The binder covered a patch of the SsrA-binding protein from Vibrio where a loop, the start of a helix and neighbouring strands present hydrophobic side chains ringed by lysines. The binder, an 88-residue miniprotein, met this surface with its three strands and its second helix. All structures and effects described here came from structure prediction, and none from a binding experiment.

Target sequence: MKGKKQFLTENRKARHDYFFNEELEAGVVLKGWEVKSIKSGQIAMKEAYITFSNGECFIEGLSLTPVKGNAFITDEEKSRRKKLLLNKREISKLREKVQKDGITAIPYGLYLKNGLIKVMVVEAKGKKNHDKRQTVATRDWERSKARLLKSSL

Starting binder: GEENLKEILELAKEFAEELKKYGIKVEVEEIPNENDPDAPPDLLIEFIDPNGNELAFLFDGEGDPEEFEEAFEEGLEQFLEFVEDEED

Folding the sequences together gives this model.
Amino acid sequence: MKGKKQFLTENRKARHDYFFNEELEAGVVLKGWEVKSIKSGQIAMKEAYITFSNGECFIEGLSLTPVKGNAFITDEEKSRRKKLLLNKREISKLREKVQKDGITAIPYGLYLKNGLIKVMVVEAKGKKNHDKRQTVATRDWERSKARLLKSSL
Amino acid sequence: GEENLKEILELAKEFAEELKKYGIKVEVEEIPNENDPDAPPDLLIEFIDPNGNELAFLFDGEGDPEEFEEAFEEGLEQFLEFVEDEED
């Protein structure tokens, strides 16, 4: 049985802080013990984030707890970054959007699709509840920065 | 059902034997349903190549053989793409 949008785990707090613009479905490279942990809910996603390296895309900050007596899995292995499976066009496009102000790639949740764990990556923008303050602060910062560059160089 | 699980396990064995020719190991583990002991176990499928690259997926024990063939094919495709990226 499957539920495309029935999340195994999700970062619901992200909906409070961001407007979701676009969604991407990504595969993720997982080891067997990691799949078991995710299936059993032994995973925390609140600190998860997206990184880019050498033309590849990764999810980091997942907290996985082994479900069996795999006590010998190191802390480093428990927190290893995991490669996201997106085509190169999708990675390049996402990376460019993240480099722009106000766009953040958020790993929103994990779900099963045909037995494979997928990551929902959302392209998000911070909510406008602080928009006027940010606009004013940005203008003041640019003026201050220009002064600093002239005087301190 | 039990008959579906039996057929799925036979398919997994056949796929594992074919992939062995290409140096890819396929491991299958039955994961019992702790909340319903009468339900068939889920299957953990893991691909491993000679360089130690790994990818695993989970198949619902209630699925049928055709669904398993589709899931296995997708999992293999993801594994091969992952291995290809690592070789670049």
């Amino acid at each position: 049985m499957k539920g495309k949008k029935q999340f195994l785990t999700e970062n619901r707090k992200a909906r409070h802080d961001y407007f979701f613009n676009e969604e991407l479905e990504a595969g993720v490279v997982l080891k067997g013990w990691e799949v078991k942990s995710i299936k059993s809910g032994q995973i925390a996603m609140k600190e998860a984030y997206i990184t880019f390296s050498n033309g590849e895309c990764f999810i980091e900050g997942l907290s996985l707890t082994p479900v069996k007596g795999n006590a010998f899995i190191t802390d480093e292995e428990k927190s290893r970054r995991k490669k996201l499976l997106l085509n190169k066009r999708e990675i390049s496009k996402l990376r460019e959007k993240v480099q722009k102000d106000g766009i953040t790639a958020i790993p929103y949740g994990l779900y099963l699709k045909n037995g494979l764990i997928k990551v929902m990556v959302v392209e998000a923008k911070g909510k406008k509840n602080h928009d006027k303050r940010q606009t004013v602060a940005t203008r003041d910062w640019e003026r201050s920065k220009a002064r600093l560059l002239k005087s301190s160089l | 059902g039990e008959e579906n699980l039996k057929e799925i396990l036979e398919l997994a064995k056949e796929f594992a034997e074919e992939l062995k020719k290409y140096g890819i190991k396929v491991e299958v583990e039955e994961i019992p349903n702790e909340n319903d002991p009468d339900a068939p176990p889920d299957l953990l499928i893991e691909f491993i190549d000679p360089n130690g690259n790994e990818l695993a997926f989970l198949f619902d024990g209630e699925g049928d053989p055709e669904e398993f063939e589709e899931a296995f094919e997708e999992g293999l495709e993801q594994f091969l793409e992952f291995v290809e990226d690592e070789e670049d």

Each variant was made from the working design, the best so far, and compared with it.

The first variant, E54K/F57Y, was predicted to diminish binding sharply. In the binder's third strand, E54 had rested against target K31, and F57 against target G115 and L116. The model could not place the variant reliably. A lysine beside a lysine, or a hydroxyl in a nonpolar contact, could each have been responsible.

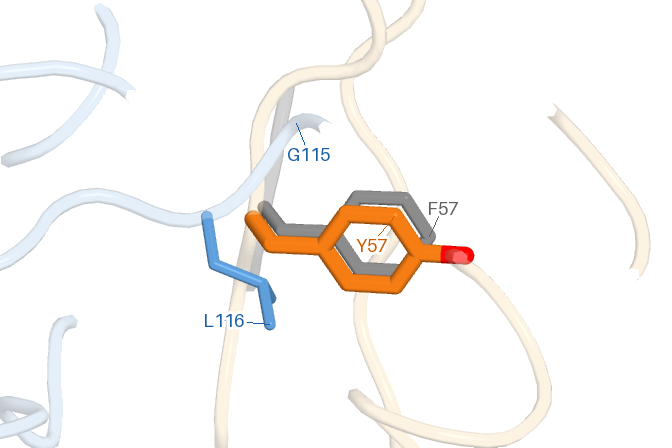
F57Y beside target G115 and L116, with the old side chain gray, the new one orange and target residues blue. Here and below, any dashes link polar atoms that lie close in one sampled model; some don't hold up in repeat predictions, and the text doesn't count them.

A56L/Q78Y ranked far worse and gave no dependable docked structure. Binder A56 had made a backbone hydrogen bond with target L30, while Q78, on the second helix, lay against target L85. Both swaps added bulk, so crowding at either site was plausible.

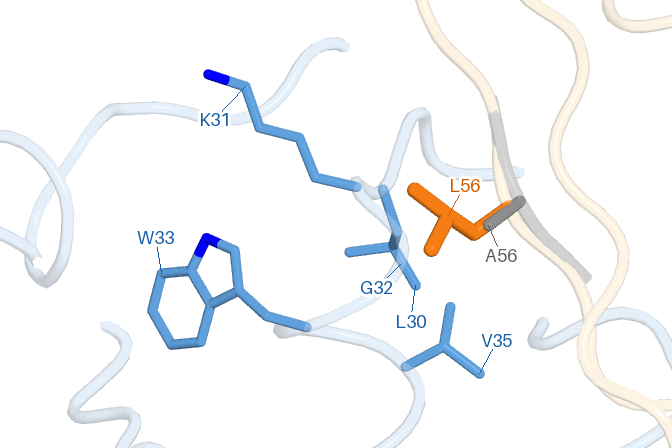
A56L, laid onto the earlier design's pose, with target L30, K31, G32, W33 and V35.

L55F was predicted to be neutral. The phenylalanine kept this third-strand position's contact with target V29 and also reached target L116, but the extra reach brought no evident gain, and leucine stayed.

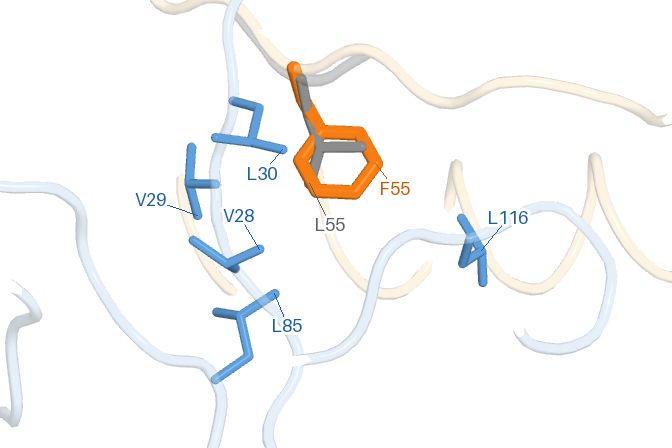
L55F with target V29, L85 and L116.

L58M/Q78D was expected to be a stronger binder, and became the working design. Binder L58 had touched target K39 and made a backbone hydrogen bond to target G115. Methionine lost that bond but lay along target V35, K36 and K39, as suits a long, flexible nonpolar chain. Binder D78 kept the contact with target L85 and added a salt bridge to target K118. Either swap could have supplied the gain.

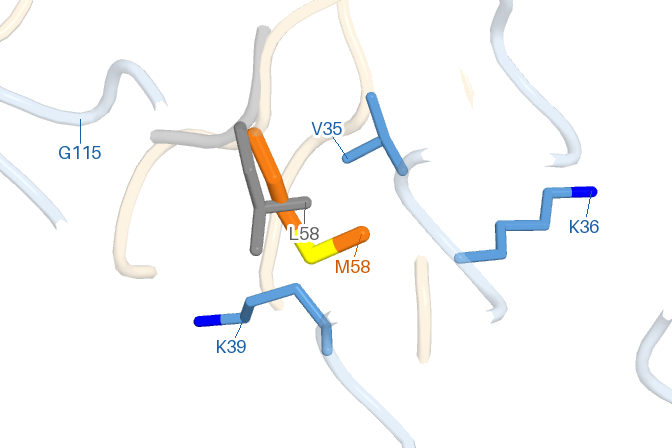
L58M with target V35, K36, K39 and G115.

L44Y was predicted to destabilize the complex severely. From the second strand, binder L44 had nestled against G32, V35 and K36 of the target helix. With tyrosine, no trustworthy arrangement emerged, suggesting that this snug site could not take a large ring with a polar tip.

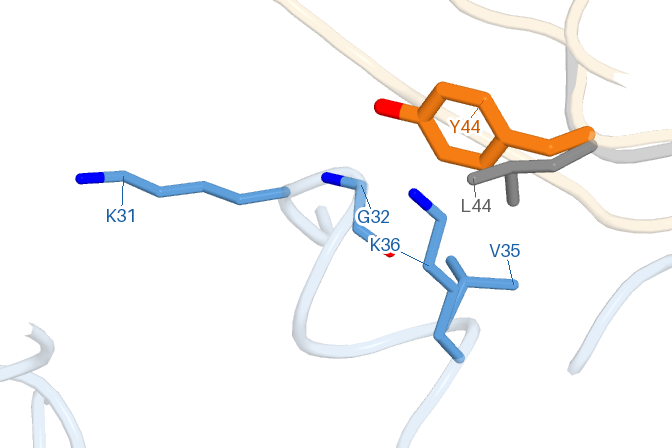
L44Y with target K31, G32, V35 and K36.

A71S was predicted to boost binding and was carried forward. On the second helix, alanine had only grazed target N114 and L116. Serine formed a hydrogen bond to the backbone of N114, which probably explained the gain: a hydroxyl can anchor an exposed loop while adding little bulk.

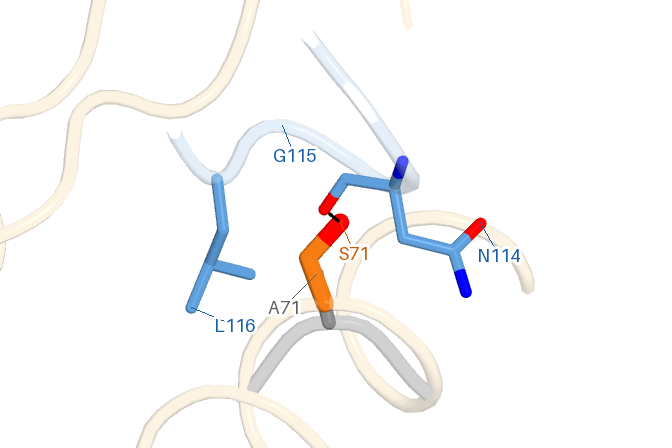
A71S with target N114, G115 and L116.

D64S left the ranking essentially unchanged and was not kept. This binder loop position had no persistent contact with the target as either residue.

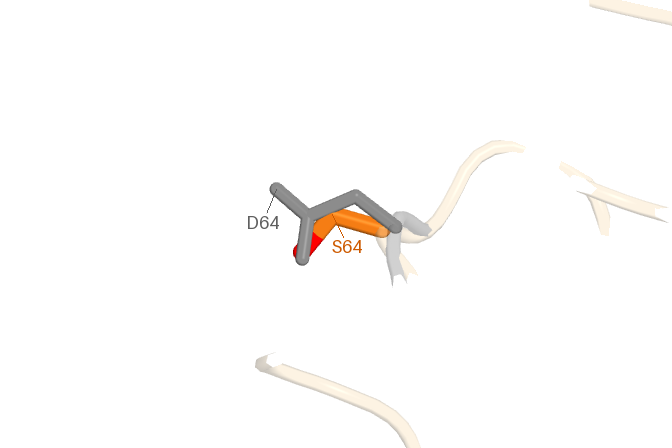
D64S, with the old binder laid onto the new pose and no target residue close enough to draw.

E74L/D88Q was predicted to stabilize the complex, and both swaps entered the working design. Binder E74, on the second helix, had hydrogen-bonded to target N114, touched L116 and formed a salt bridge with K118. Leucine gave up the polar links and sat against N114 and L116. At the binder's end, Q88 brushed target K88, where aspartate had made no lasting contact. Nonpolar cover for L116 may have helped, with binder D78 already available to pair with K118, but neither swap was tested alone.

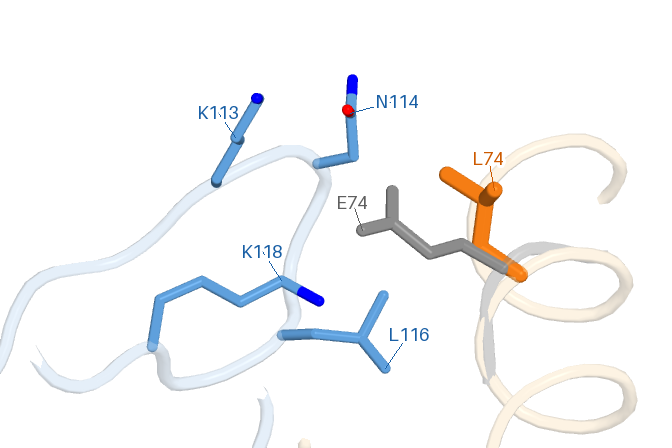
E74L with target K113, N114, L116 and K118.

For E67D/E70I, the prediction was no real change, so the working design stood. Both positions lay early in the binder's second helix. Position 67 stayed clear of the target, and position 70 only skimmed target N114 before and after.

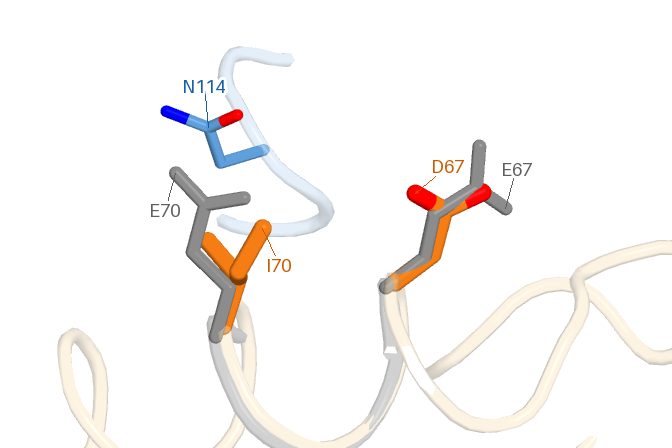
E70I and E67D with target N114.

F57A was expected to be a weaker binder. The phenylalanine had pressed against target L116, whereas alanine made only glancing contact with target V35, G115 and L116. Binder F59 picked up contacts with G115 and L116, and S71 with N114, but L74 lost its hold on L116. This rearrangement apparently could not replace the missing ring.

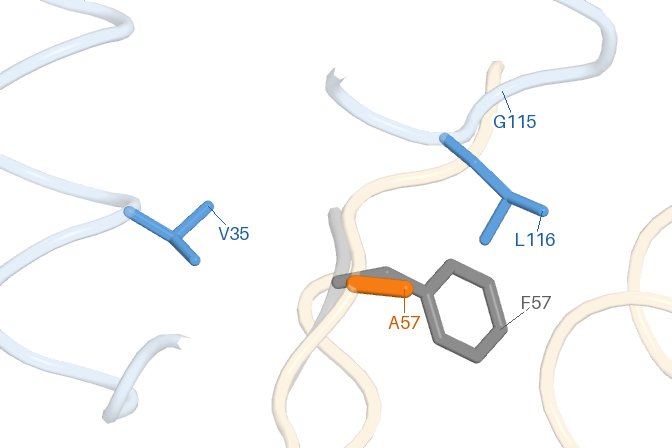
F57A with target V35, G115 and L116.

L74R/F82V ranked worse. Binder R74 still touched target N114 but no longer L116. Further along the helix, V82 kept target V29 but lost K83, and binder L55 also slipped off V29. Thinner hydrophobic packing was a likely cause, though the blame could not be divided between the swaps.

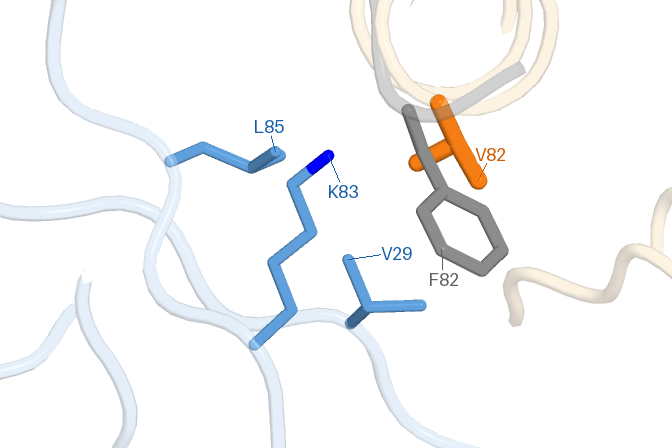
F82V with target V29, K83 and L85.

F57L/G75Q was predicted to be strongly deleterious, and its placement on the target was uncertain. Binder F57 had leaned on target L116, which G75 of the second helix only just reached. Leucine may have filled the ring's space poorly, or glutamine may have needed room that glycine had left free.

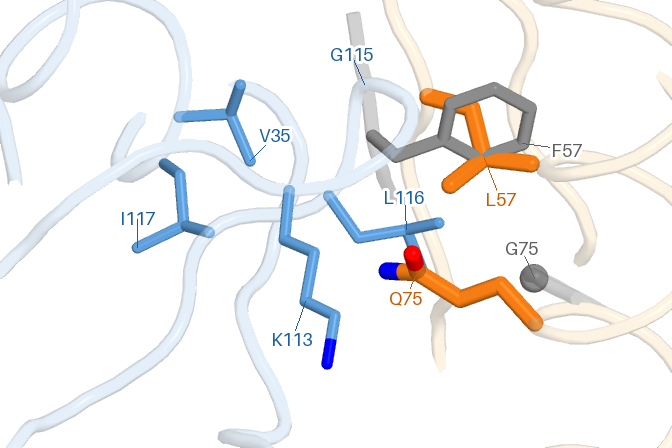
G75Q and F57L, laid onto the earlier design's pose, with target V35, K113, G115, L116 and I117.

K25R ranked about level with the working design and was dropped. It conserved the charge at a first-strand position where neither side chain engaged the target consistently.

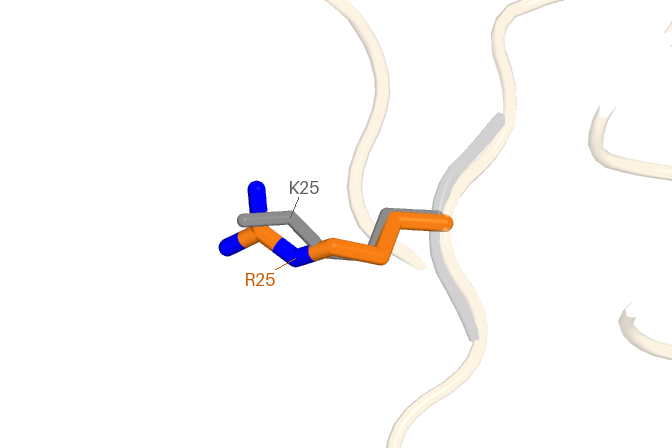
K25R, with no target residue near enough to be drawn.

E29P/F57L was expected to be a much weaker binder. Binder E29, in the first strand, had formed a salt bridge with target K36, and F57 had covered target L116. No reliable complex was obtained. Proline removed the charge and tends to disrupt strands, so the loss could not be assigned to F57L, although every variant lacking F57 had fallen behind.

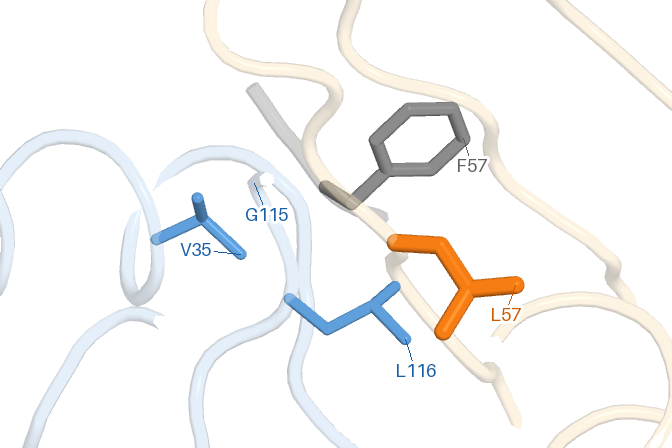
F57L with target V35, G115 and L116.

D78N/E86D was predicted to diminish binding greatly. Binder N78 still touched target L85 but lacked the salt bridge to K118. Binder E86 had sat near the like-charged target E56, and D86 only brushed that residue and K83. Elsewhere, binder E81 lost target L85, while F57 regained contact with target G115 and M58 formed a backbone hydrogen bond to it. The missing salt bridge was a plausible cause, since L74 could not pair with K118 either, but D78N was never isolated.

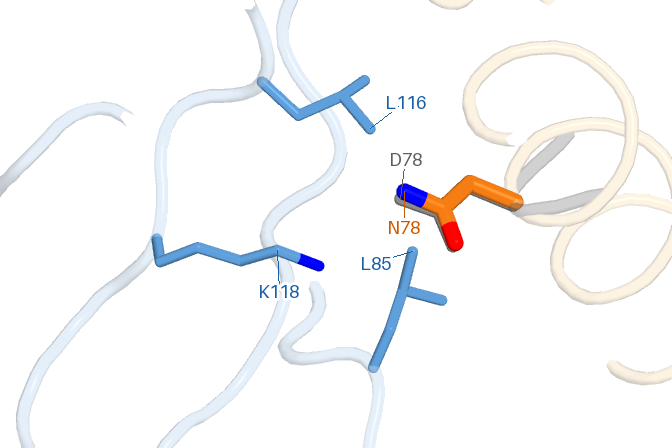
D78N with target L85, L116 and K118.

The best design carried L58M, A71S, E74L, Q78D and D88Q. It ranked far better than the start, and its interface was predicted with confidence.

Final binder: GEENLKEILELAKEFAEELKKYGIKVEVEEIPNENDPDAPPDLLIEFIDPNGNELAFMFDGEGDPEEFEESFELGLEDFLEFVEDEEQ

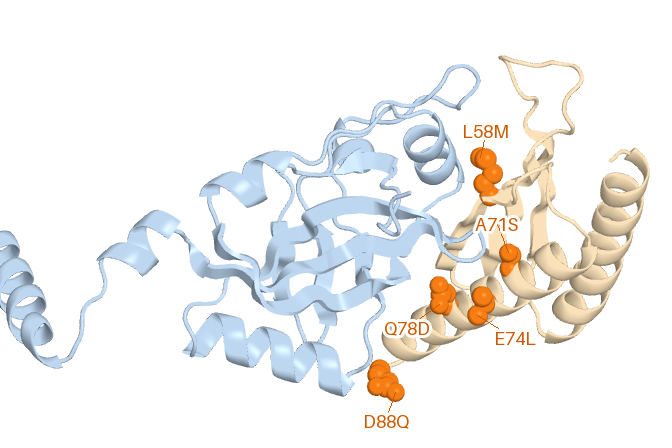
The final complex, with the target pale blue, the binder pale orange and side chains that differ from the start as orange spheres.

The predictions favored a hydrophobic centre on the binder: leucine at 44 against the target helix, phenylalanine at 57 over target L116, and leucine or phenylalanine at 55 on target V29. A small hydroxyl at binder position 71 suited the backbone of target N114. With support only from paired swaps, they also favored binder M58 along the target helix, L74 beside target L116, F82 on target V29 and K83, and a small A56 bonded through its backbone to target L30.

Around that centre, binder acids met target lysines: E29 with K36, D78 with K118, and D85 with K83, although D85 and E86 remained close to the acidic target E56. The predictions argued against tyrosine at binder position 44 and alanine at 57, and less certainly against other replacements of F57, added bulk at 56 or 75, proline at 29, and loss of the charge at 78. The swaps tried at binder positions 25, 64, 67 and 70 made little difference.